Scientist: The target is endoribonuclease L-PSP from Geoglobus acetivorans: MKRINSEDVPKAGPYSHAVEAGKLIFLSGQIPPDDVKNAEFEEKVEKTLKNVGKILASAGADFSQVVKVTVYLRDVSKFGRFNEIYRQYFPHEPARSVVEVSALPKDAELMIEVIALKED

The starting minibinder, our first baseline, is: GRVLRIKVVFAEDRGDEIVLYVKLQVGDEIDPRTFRVPARLFARSSIVAGWLSEEDQEVAVRQVAEQAAAEDARYRGLPVALVRSALAR

Co-folded model of the target and the binder:
């Protein structure tokens, strides 16, 4: 089991950004960073996905290696707006769940969690 | 012979610079690295979801190869191969 942390993504607790186990890489859920907390929903989604990309990169992987995405939304009525950005990162269409939740850490509007393959 | 394979896995526009997140690979050895390059070297500024155009990927790989060789003797003198992203079309 290999623990992975990106120096470009904030880490505020007792977790790794990602863990490699066997052929899989499990990423911790990412929420919008503090510098976009007052931005439009779309910018929050974009910055969250960029941080996912940086964590994947620290593991030597890219978005095309993602096989499962779990999306937590405070407001599922924003699902269409979420998708418009999401499709740019995931044209290979990995497995996905999207759920509405009553709360997220730091009162975040969304959290994104991915599982990726270690090798192309 | 041994080949330095370079894949740009993510790119971020920082204004005057592009931050390139890359996978450097020789044989089975993978070395994830980050390089900063002047934005003016790219034919276009359109980074879509962290991906570079095919033209800009070629520019990025040249820059990364030069910087990697300067920083790490393991990469000096090796032939360089660009590994294209799955989104490059």
């Amino acid at each position: 089991m290999k623990r992975i942390n990106s120096e470009d993504v904030p880490k505020a607790g007792p977790y790794s950004h990602a863990v490699e186990a066997g052929k899989l890489i499990f990423l911790s859920g990412q929420i919008p960073p503090d510098d976009v907390k007052n931005a439009e929903f779309e910018e929050k989604v974009e910055k969250t996905l960029k941080n996912v990309g940086k964590i994947l990169a620290s593991a030597g992987a890219d978005f095309s290696q993602v096989v499962k995405v779990t999306v937590y939304l405070r407001d599922v009525s924003k699902f269409g707006r979420f998708n418009e950005i999401y499709r740019q990162y995931f044209p290979h269409e990995p497995a996905r769940s999207v759920v509405e939740v009553s709360a997220l850490p730091k009162d975040a509007e969304l959290m994104i969690e991915v599982i990726a393959l270690k090798e192309d | 012979g041994r080949v330095l394979r370079i894949k740009v896995v993510f790119a971020e526009d920082r204004g005057d610079e592009i931050v390139l997140y890359v996978k450097l690979q020789v044989g089975d050895e993978i070395d994830p690295r980050t390089f900063r390059v002047p934005a003016r070297l790219f034919a276009r500024s359109s980074i879509v979801a962290g991906w570079l155009s095919e033209e800009d990927q070629e520019v990025a790989v040249r820059q990364v190869a030069e910087q990697a060789a300067a920083e790490d003797a393991r990469y000096r003198g090796l032939p360089v191969a660009l590994v294209r992203s799955a989104l490059a079309r």

Every structure and outcome here is predicted, and none is measured.

Does mutating the binder's tyrosine 21 to methionine and leucine 87 to phenylalanine make a weaker or stronger partner?

Colleague: Neither, by prediction, so the baseline stays. On strand 2, Met21 keeps Tyr21's packing against target Asp8, Lys54 and Ala57 but loses the hydrogen bond to Asp8. In a loop, Phe87 reaches beyond target Pro91 to Ser64 and His92. The loss and gain may cancel.

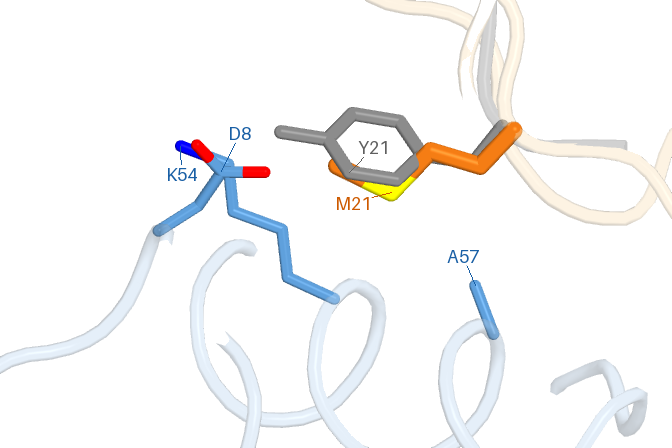
Tyrosine 21 to methionine, with the old side chain gray, the new one orange, and target Asp8, Lys54 and Ala57 blue. Only one of the repeated predictions is pictured each time, with dashes for its possible hydrogen bonds; the discussion ignores those that don't recur across predictions.

Scientist: Do valine 9 to tyrosine and alanine 86 to serine tighten binding?

Colleague: No, predicted binding loosens. Val9, on strand 1, rests against target Ala57, Ala61 and Asp62, while loop residue Ala86 grazes target Ser64. Tyrosine may be too bulky, but this candidate has no reliable placement to show that.

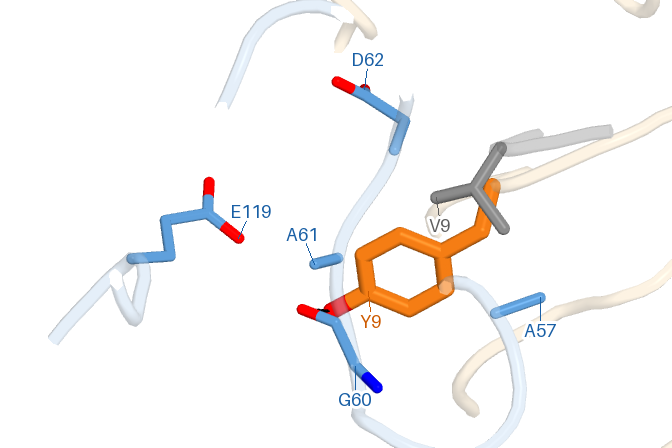
Valine 9 to tyrosine, near target Ala57, Gly60, Ala61 and Asp62.

Scientist: Would phenylalanine 10 to tryptophan with proline 32 to methionine bind better or worse?

Colleague: Far worse, as modelled. Phe10, on strand 1, lies against target Lys50, Gly53, Lys54 and Phe63, and Pro32, on strand 3, meets target Ser58 and Gly60. Glycines allow a close approach that either larger replacement might spoil, though the new contacts are uncertain.

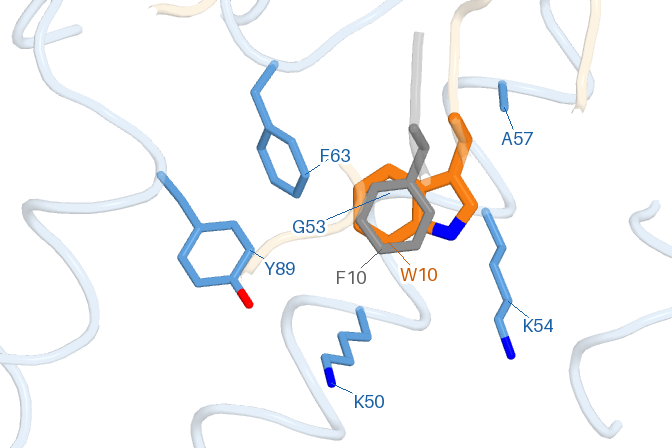
Phenylalanine 10 to tryptophan, near target Lys50, Gly53, Lys54 and Phe63.

Scientist: If valine 9 to phenylalanine were the only difference, would binding stay the same?

Colleague: No, it is predicted to fall sharply. No dependable pose emerges, but I infer that an aromatic ring cannot fit where valine meets target Ala57, Ala61 and Asp62.

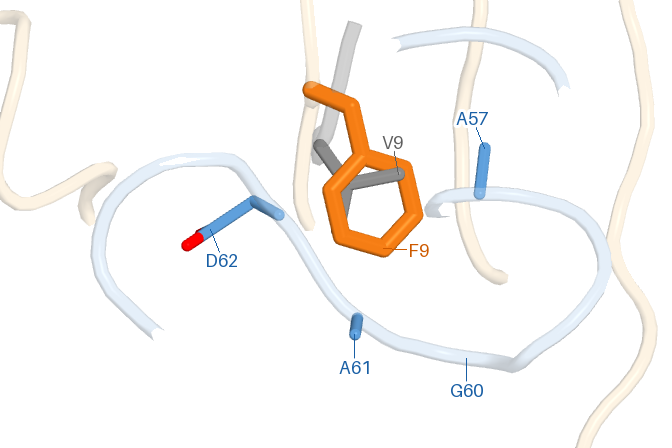
Valine 9 to phenylalanine, beside target Ala57, Gly60, Ala61 and Asp62.

Scientist: Judge phenylalanine 10 to histidine, glutamate 12 to leucine, proline 32 to aspartate and alanine 49 to phenylalanine: does binding drop?

Colleague: Yes, predicted binding drops steeply. Two nonpolar packing residues turn polar, and strand 1 loses Glu12's salt bridge to target Lys54. Loop residue Ala49, which touches target Gln88 and Tyr89, becomes much larger. The blame cannot be divided among them.

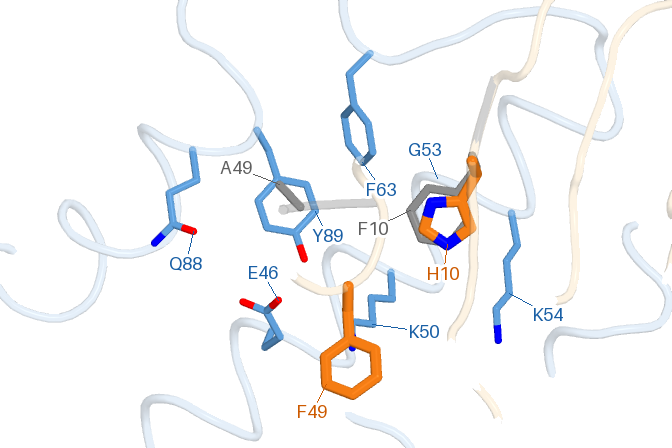
Phenylalanine 10 to histidine and alanine 49 to phenylalanine, overlaid on the baseline pose near target Lys54, Phe63, Gln88 and Tyr89.

Scientist: Does glutamate 12 to aspartate make a weaker or stronger partner?

Colleague: Much weaker, the prediction suggests. The charge is unchanged, but the side chain is one carbon shorter. The salt bridge to target Lys54 may need glutamate's reach, although the new geometry is unresolved.

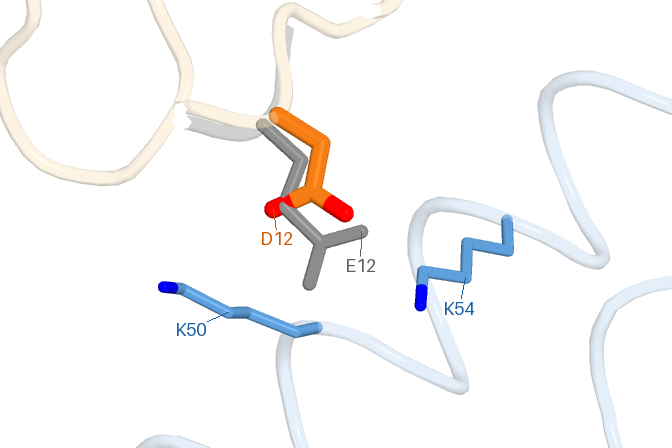
Glutamate 12 to aspartate, with target Lys50 and Lys54.

Scientist: Do phenylalanine 10 to arginine, valine 37 to threonine, alanine 43 to leucine and leucine 87 to arginine tighten binding?

Colleague: No, it is computed to be far looser. Val37, on strand 3, and Ala43, in a loop, have no consistent target contact. The arginines are likelier culprits, putting positive charge where Phe10 meets target Lys50 and Lys54 and where Leu87 meets the target's nonpolar Pro91.

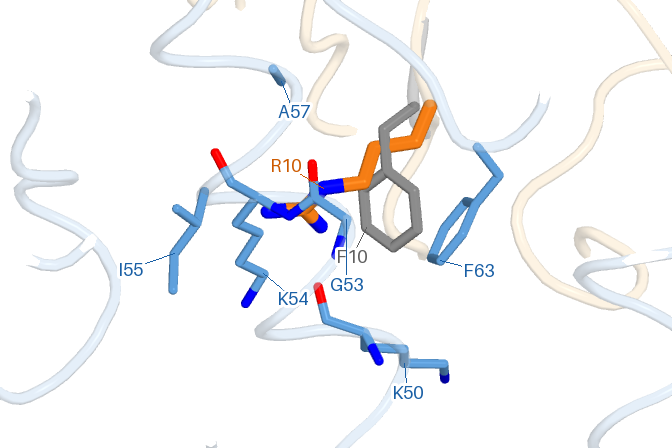
Phenylalanine 10 to arginine, overlaid on the baseline pose near target Lys50, Gly53, Lys54 and Phe63.

Scientist: Would phenylalanine 10 to glutamate alone bind better or worse?

Colleague: Far worse, by prediction, with no trustworthy pose. An acid might seem suited to target Lys50 and Lys54, but lysines also have long hydrocarbon stems. Together with target Gly53 and Phe63, these probably form a surface that prefers a nonpolar ring.

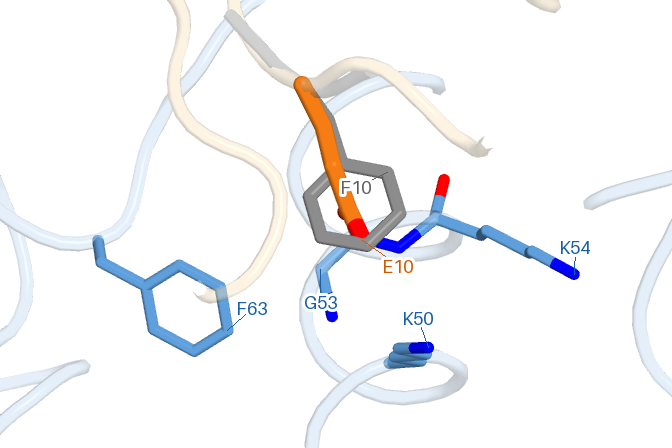
Phenylalanine 10 to glutamate, overlaid on the baseline pose beside target Lys50, Gly53, Lys54 and Phe63.

Scientist: With valine 9 to tyrosine, glutamate 12 to leucine, alanine 49 to glutamine and tryptophan 51 to arginine, would binding stay the same?

Colleague: No, a large decrease is expected. This candidate again puts a ring at position 9 and removes the bridge to target Lys54. It also enlarges Ala49 and replaces loop residue Trp51, which lies against target Asp62 and Phe63, with a charge. Any of these could contribute.

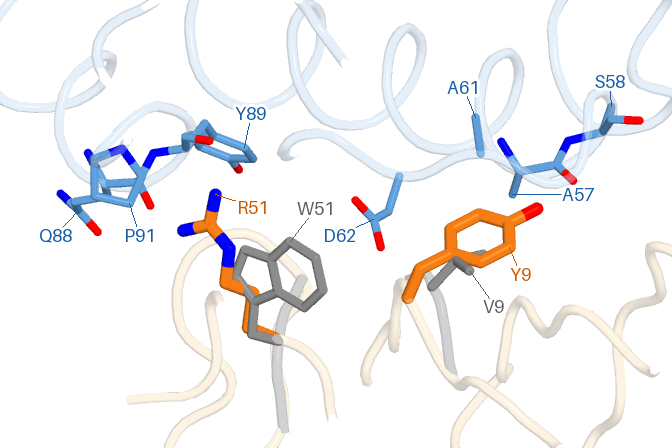
Valine 9 to tyrosine and tryptophan 51 to arginine, overlaid on the baseline pose near target Ala57, Asp62 and Tyr89.

Scientist: Judge valine 9 to arginine, phenylalanine 10 to methionine, glutamate 12 to aspartate and alanine 86 to glutamate: does binding drop?

Colleague: Yes, it drops in the prediction. Strand 1 gives up its compact valine, its ring and some reach toward target Lys54, while an acid arrives near target Ser64. The loss is milder than with Asp12 alone, which the known contacts do not explain.

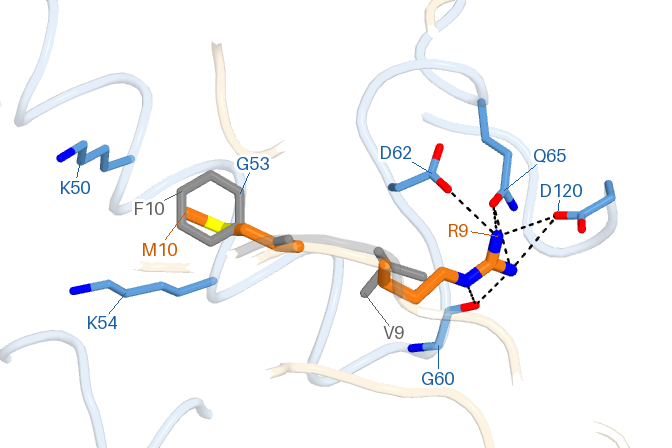
Valine 9 to arginine and phenylalanine 10 to methionine, near target Lys50, Lys54, Asp62 and Asp120.

Scientist: Do valine 9 to isoleucine, phenylalanine 10 to threonine, tyrosine 21 to asparagine and alanine 49 to methionine make a weaker or stronger partner?

Colleague: Much weaker, as modelled. Phe10 and Tyr21 both lean on target Lys54, and small polar replacements would probably cover less of that helix. The pose is uncertain, and the separate effects of Ile9 and Met49 are unknown.

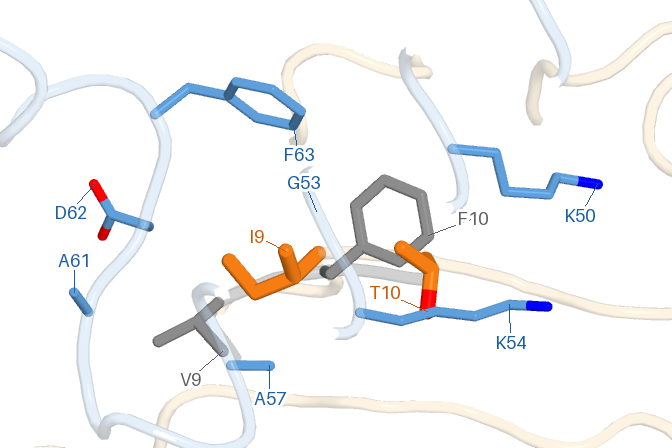
Phenylalanine 10 to threonine and valine 9 to isoleucine, near target Lys54, Ala57, Asp62 and Phe63.

Scientist: Do lysine 23 to glycine and leucine 87 to valine tighten binding?

Colleague: No, predicted binding is looser. Lys23, on strand 2, lies across target Gly60, and Leu87 touches target Pro91. Trimming both probably costs packing, and glycine may also destabilize the strand.

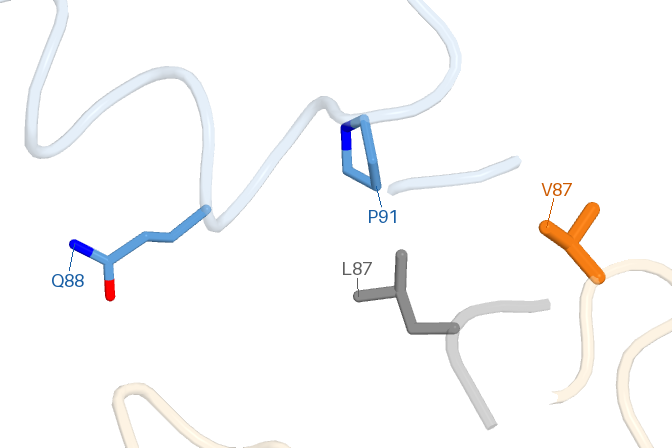
Leucine 87 to valine, overlaid on the baseline pose near target Gln88 and Pro91.

Scientist: Would lysine 23 to arginine bind better or worse?

Colleague: Better, by prediction, and it becomes the baseline. Arg23 keeps the contact with target Gly60 and adds a salt bridge to target Asp120. Its longer side chain and broad charged tip plausibly reach that acid more easily.

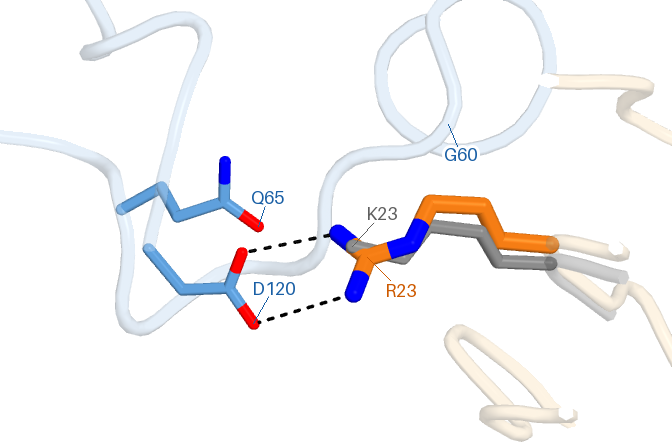
Lysine 23 to arginine, with target Gly60, Gln65 and Asp120.

Scientist: With arginine 23 to histidine and alanine 49 to serine, would binding stay the same?

Colleague: No, computed binding decreases greatly. His23 touches target Gly60 and Ala61 and hydrogen-bonds to the target's Ala57 backbone, but loses the bridge to Asp120. Binder Ser49 makes a backbone hydrogen bond to target Tyr89, which binder Trp51 now touches too. Meanwhile, binder Lys7, Val9 and Phe10 lose target Asp120, Ala61 and Gly53, respectively. The losses apparently outweigh the gains.

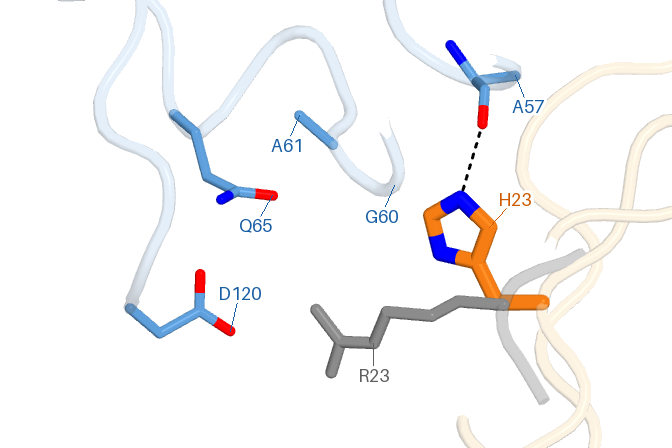
Arginine 23 to histidine, near target Ala57, Gly60, Ala61 and Asp120.

Scientist: Judge valine 9 to leucine, phenylalanine 10 to alanine, glutamate 12 to glutamine and arginine 23 to histidine: does binding drop?

Colleague: Yes, predicted binding drops steeply, and the binder sits differently. Leu9 moves to target Ser64, Pro91 and His92, Ala10 to target Pro91, and His23 to target Phe63, Gln88 and Tyr89. Gln12 has no lasting partner. Removing a ring and two salt bridges probably unseats the original arrangement.

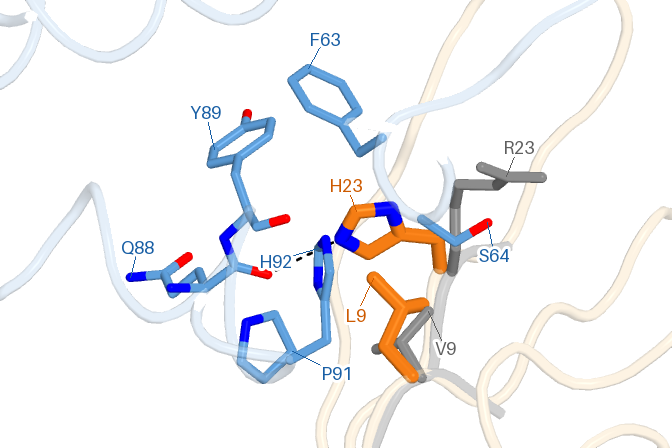
Valine 9 to leucine and arginine 23 to histidine, with the old binder overlaid on the new pose near target Phe63, Ser64, Tyr89 and Pro91.

Scientist: Do valine 9 to leucine and alanine 86 to proline make a weaker or stronger partner?

Colleague: Stronger, the prediction suggests, and both join Arg23 in the baseline. Leu9 keeps valine's contacts and adds target Gly60, perhaps gaining reach without a ring's rigid bulk. Pro86 settles against target Ser64 and may stiffen its loop, while binder Ser85 gains a hydrogen bond to target Asp62. Either mutation could drive the improvement.

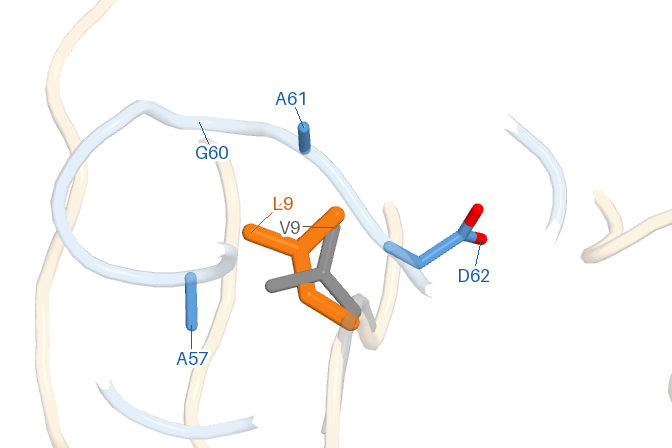
Valine 9 to leucine, beside target Ala57, Gly60, Ala61 and Asp62.

Scientist: Do serine 45 to glycine, isoleucine 47 to valine, valine 48 to histidine and tryptophan 51 to phenylalanine tighten binding?

Colleague: Yes, modelled binding is tighter, and all four loop mutations carry forward. His48 hydrogen-bonds to target Gln88, which valine only brushes. Phe51 keeps target Phe63 and trades Asp62 for Tyr89, giving it two aromatic partners. Positions 45 and 47 make no regular contact before or after, and binder Leu87 loses a contact with target His92. His48 and Phe51 are plausible contributors, though neither is isolated.

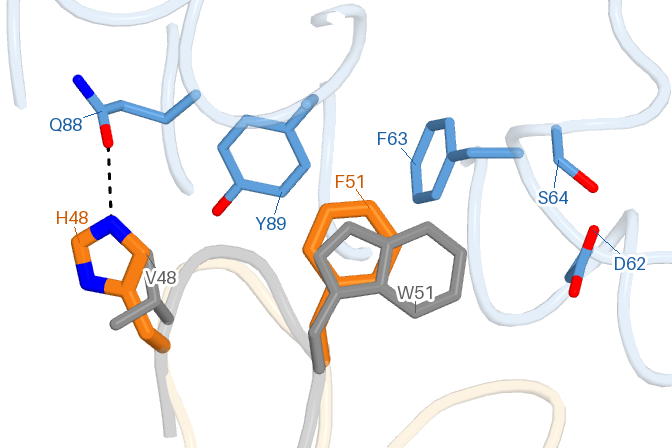
Tryptophan 51 to phenylalanine and valine 48 to histidine, near target Asp62, Phe63, Gln88 and Tyr89.

Scientist: Would proline 86 to histidine bind better or worse?

Colleague: Neither; predicted binding is about the same, so Pro86 stays. His86 gives up the packing against target Ser64 at no evident cost. That hints that Leu9 matters more in the earlier pair.

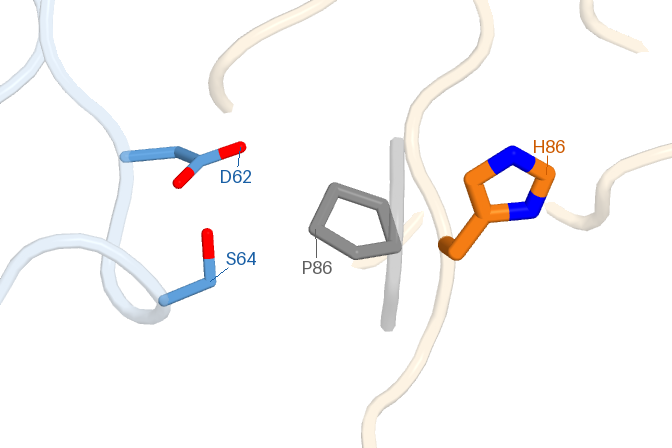
Proline 86 to histidine, with target Asp62 and Ser64.

Scientist: Which candidate is best overall?

Colleague: The one carrying Leu9, Arg23, Gly45, Val47, His48, Phe51 and Pro86. It is predicted to bind far better than the start, with a confidently modelled interface: GRVLRIKVLFAEDRGDEIVLYVRLQVGDEIDPRTFRVPARLFARGSVHAGFLSEEDQEVAVRQVAEQAAAEDARYRGLPVALVRSPLAR

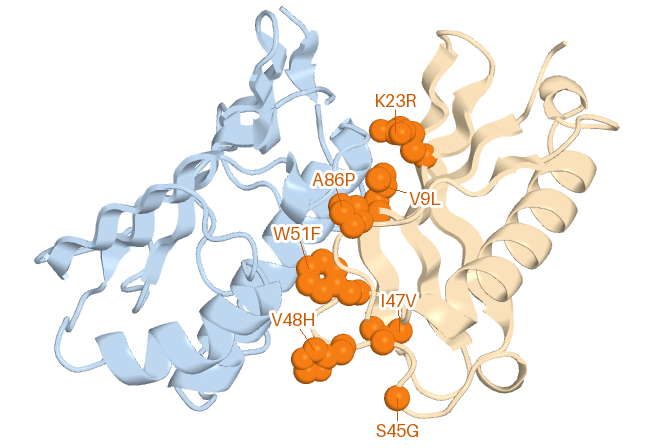
The final complex, with the target pale blue, the binder pale orange and the mutated side chains as orange spheres.

Scientist: What does this target want from a binder?

Colleague: The predictions favor nonpolar packing bordered by charges with enough reach. On strand 1, that means leucine at 9 against target Ala57 and Gly60 through Asp62, phenylalanine at 10 over target Gly53 and Phe63, and salt bridges from Glu12 to target Lys54 and from Lys7 to target Asp62. Binder Tyr21 and Pro32 extend the packing. Arginine is preferred at 23, although in the final model it hydrogen-bonds to the target's Gly60 backbone and no longer bridges to Asp120.

In the loops, they favor a combination that places Phe51 against target Phe63 and Tyr89 and lets His48 hydrogen-bond to target Gln88. Binder Ala49 touches target Tyr89, binder Leu87 covers target Phe63, Ser64 and Pro91, and position 86 seems tolerant.

They disfavor aromatic rings at 9, an acid at 10 and a shorter acid at 12. Other replacements for Phe10, and glycine or histidine at 23, also look best avoided, though that evidence comes only from combined mutations.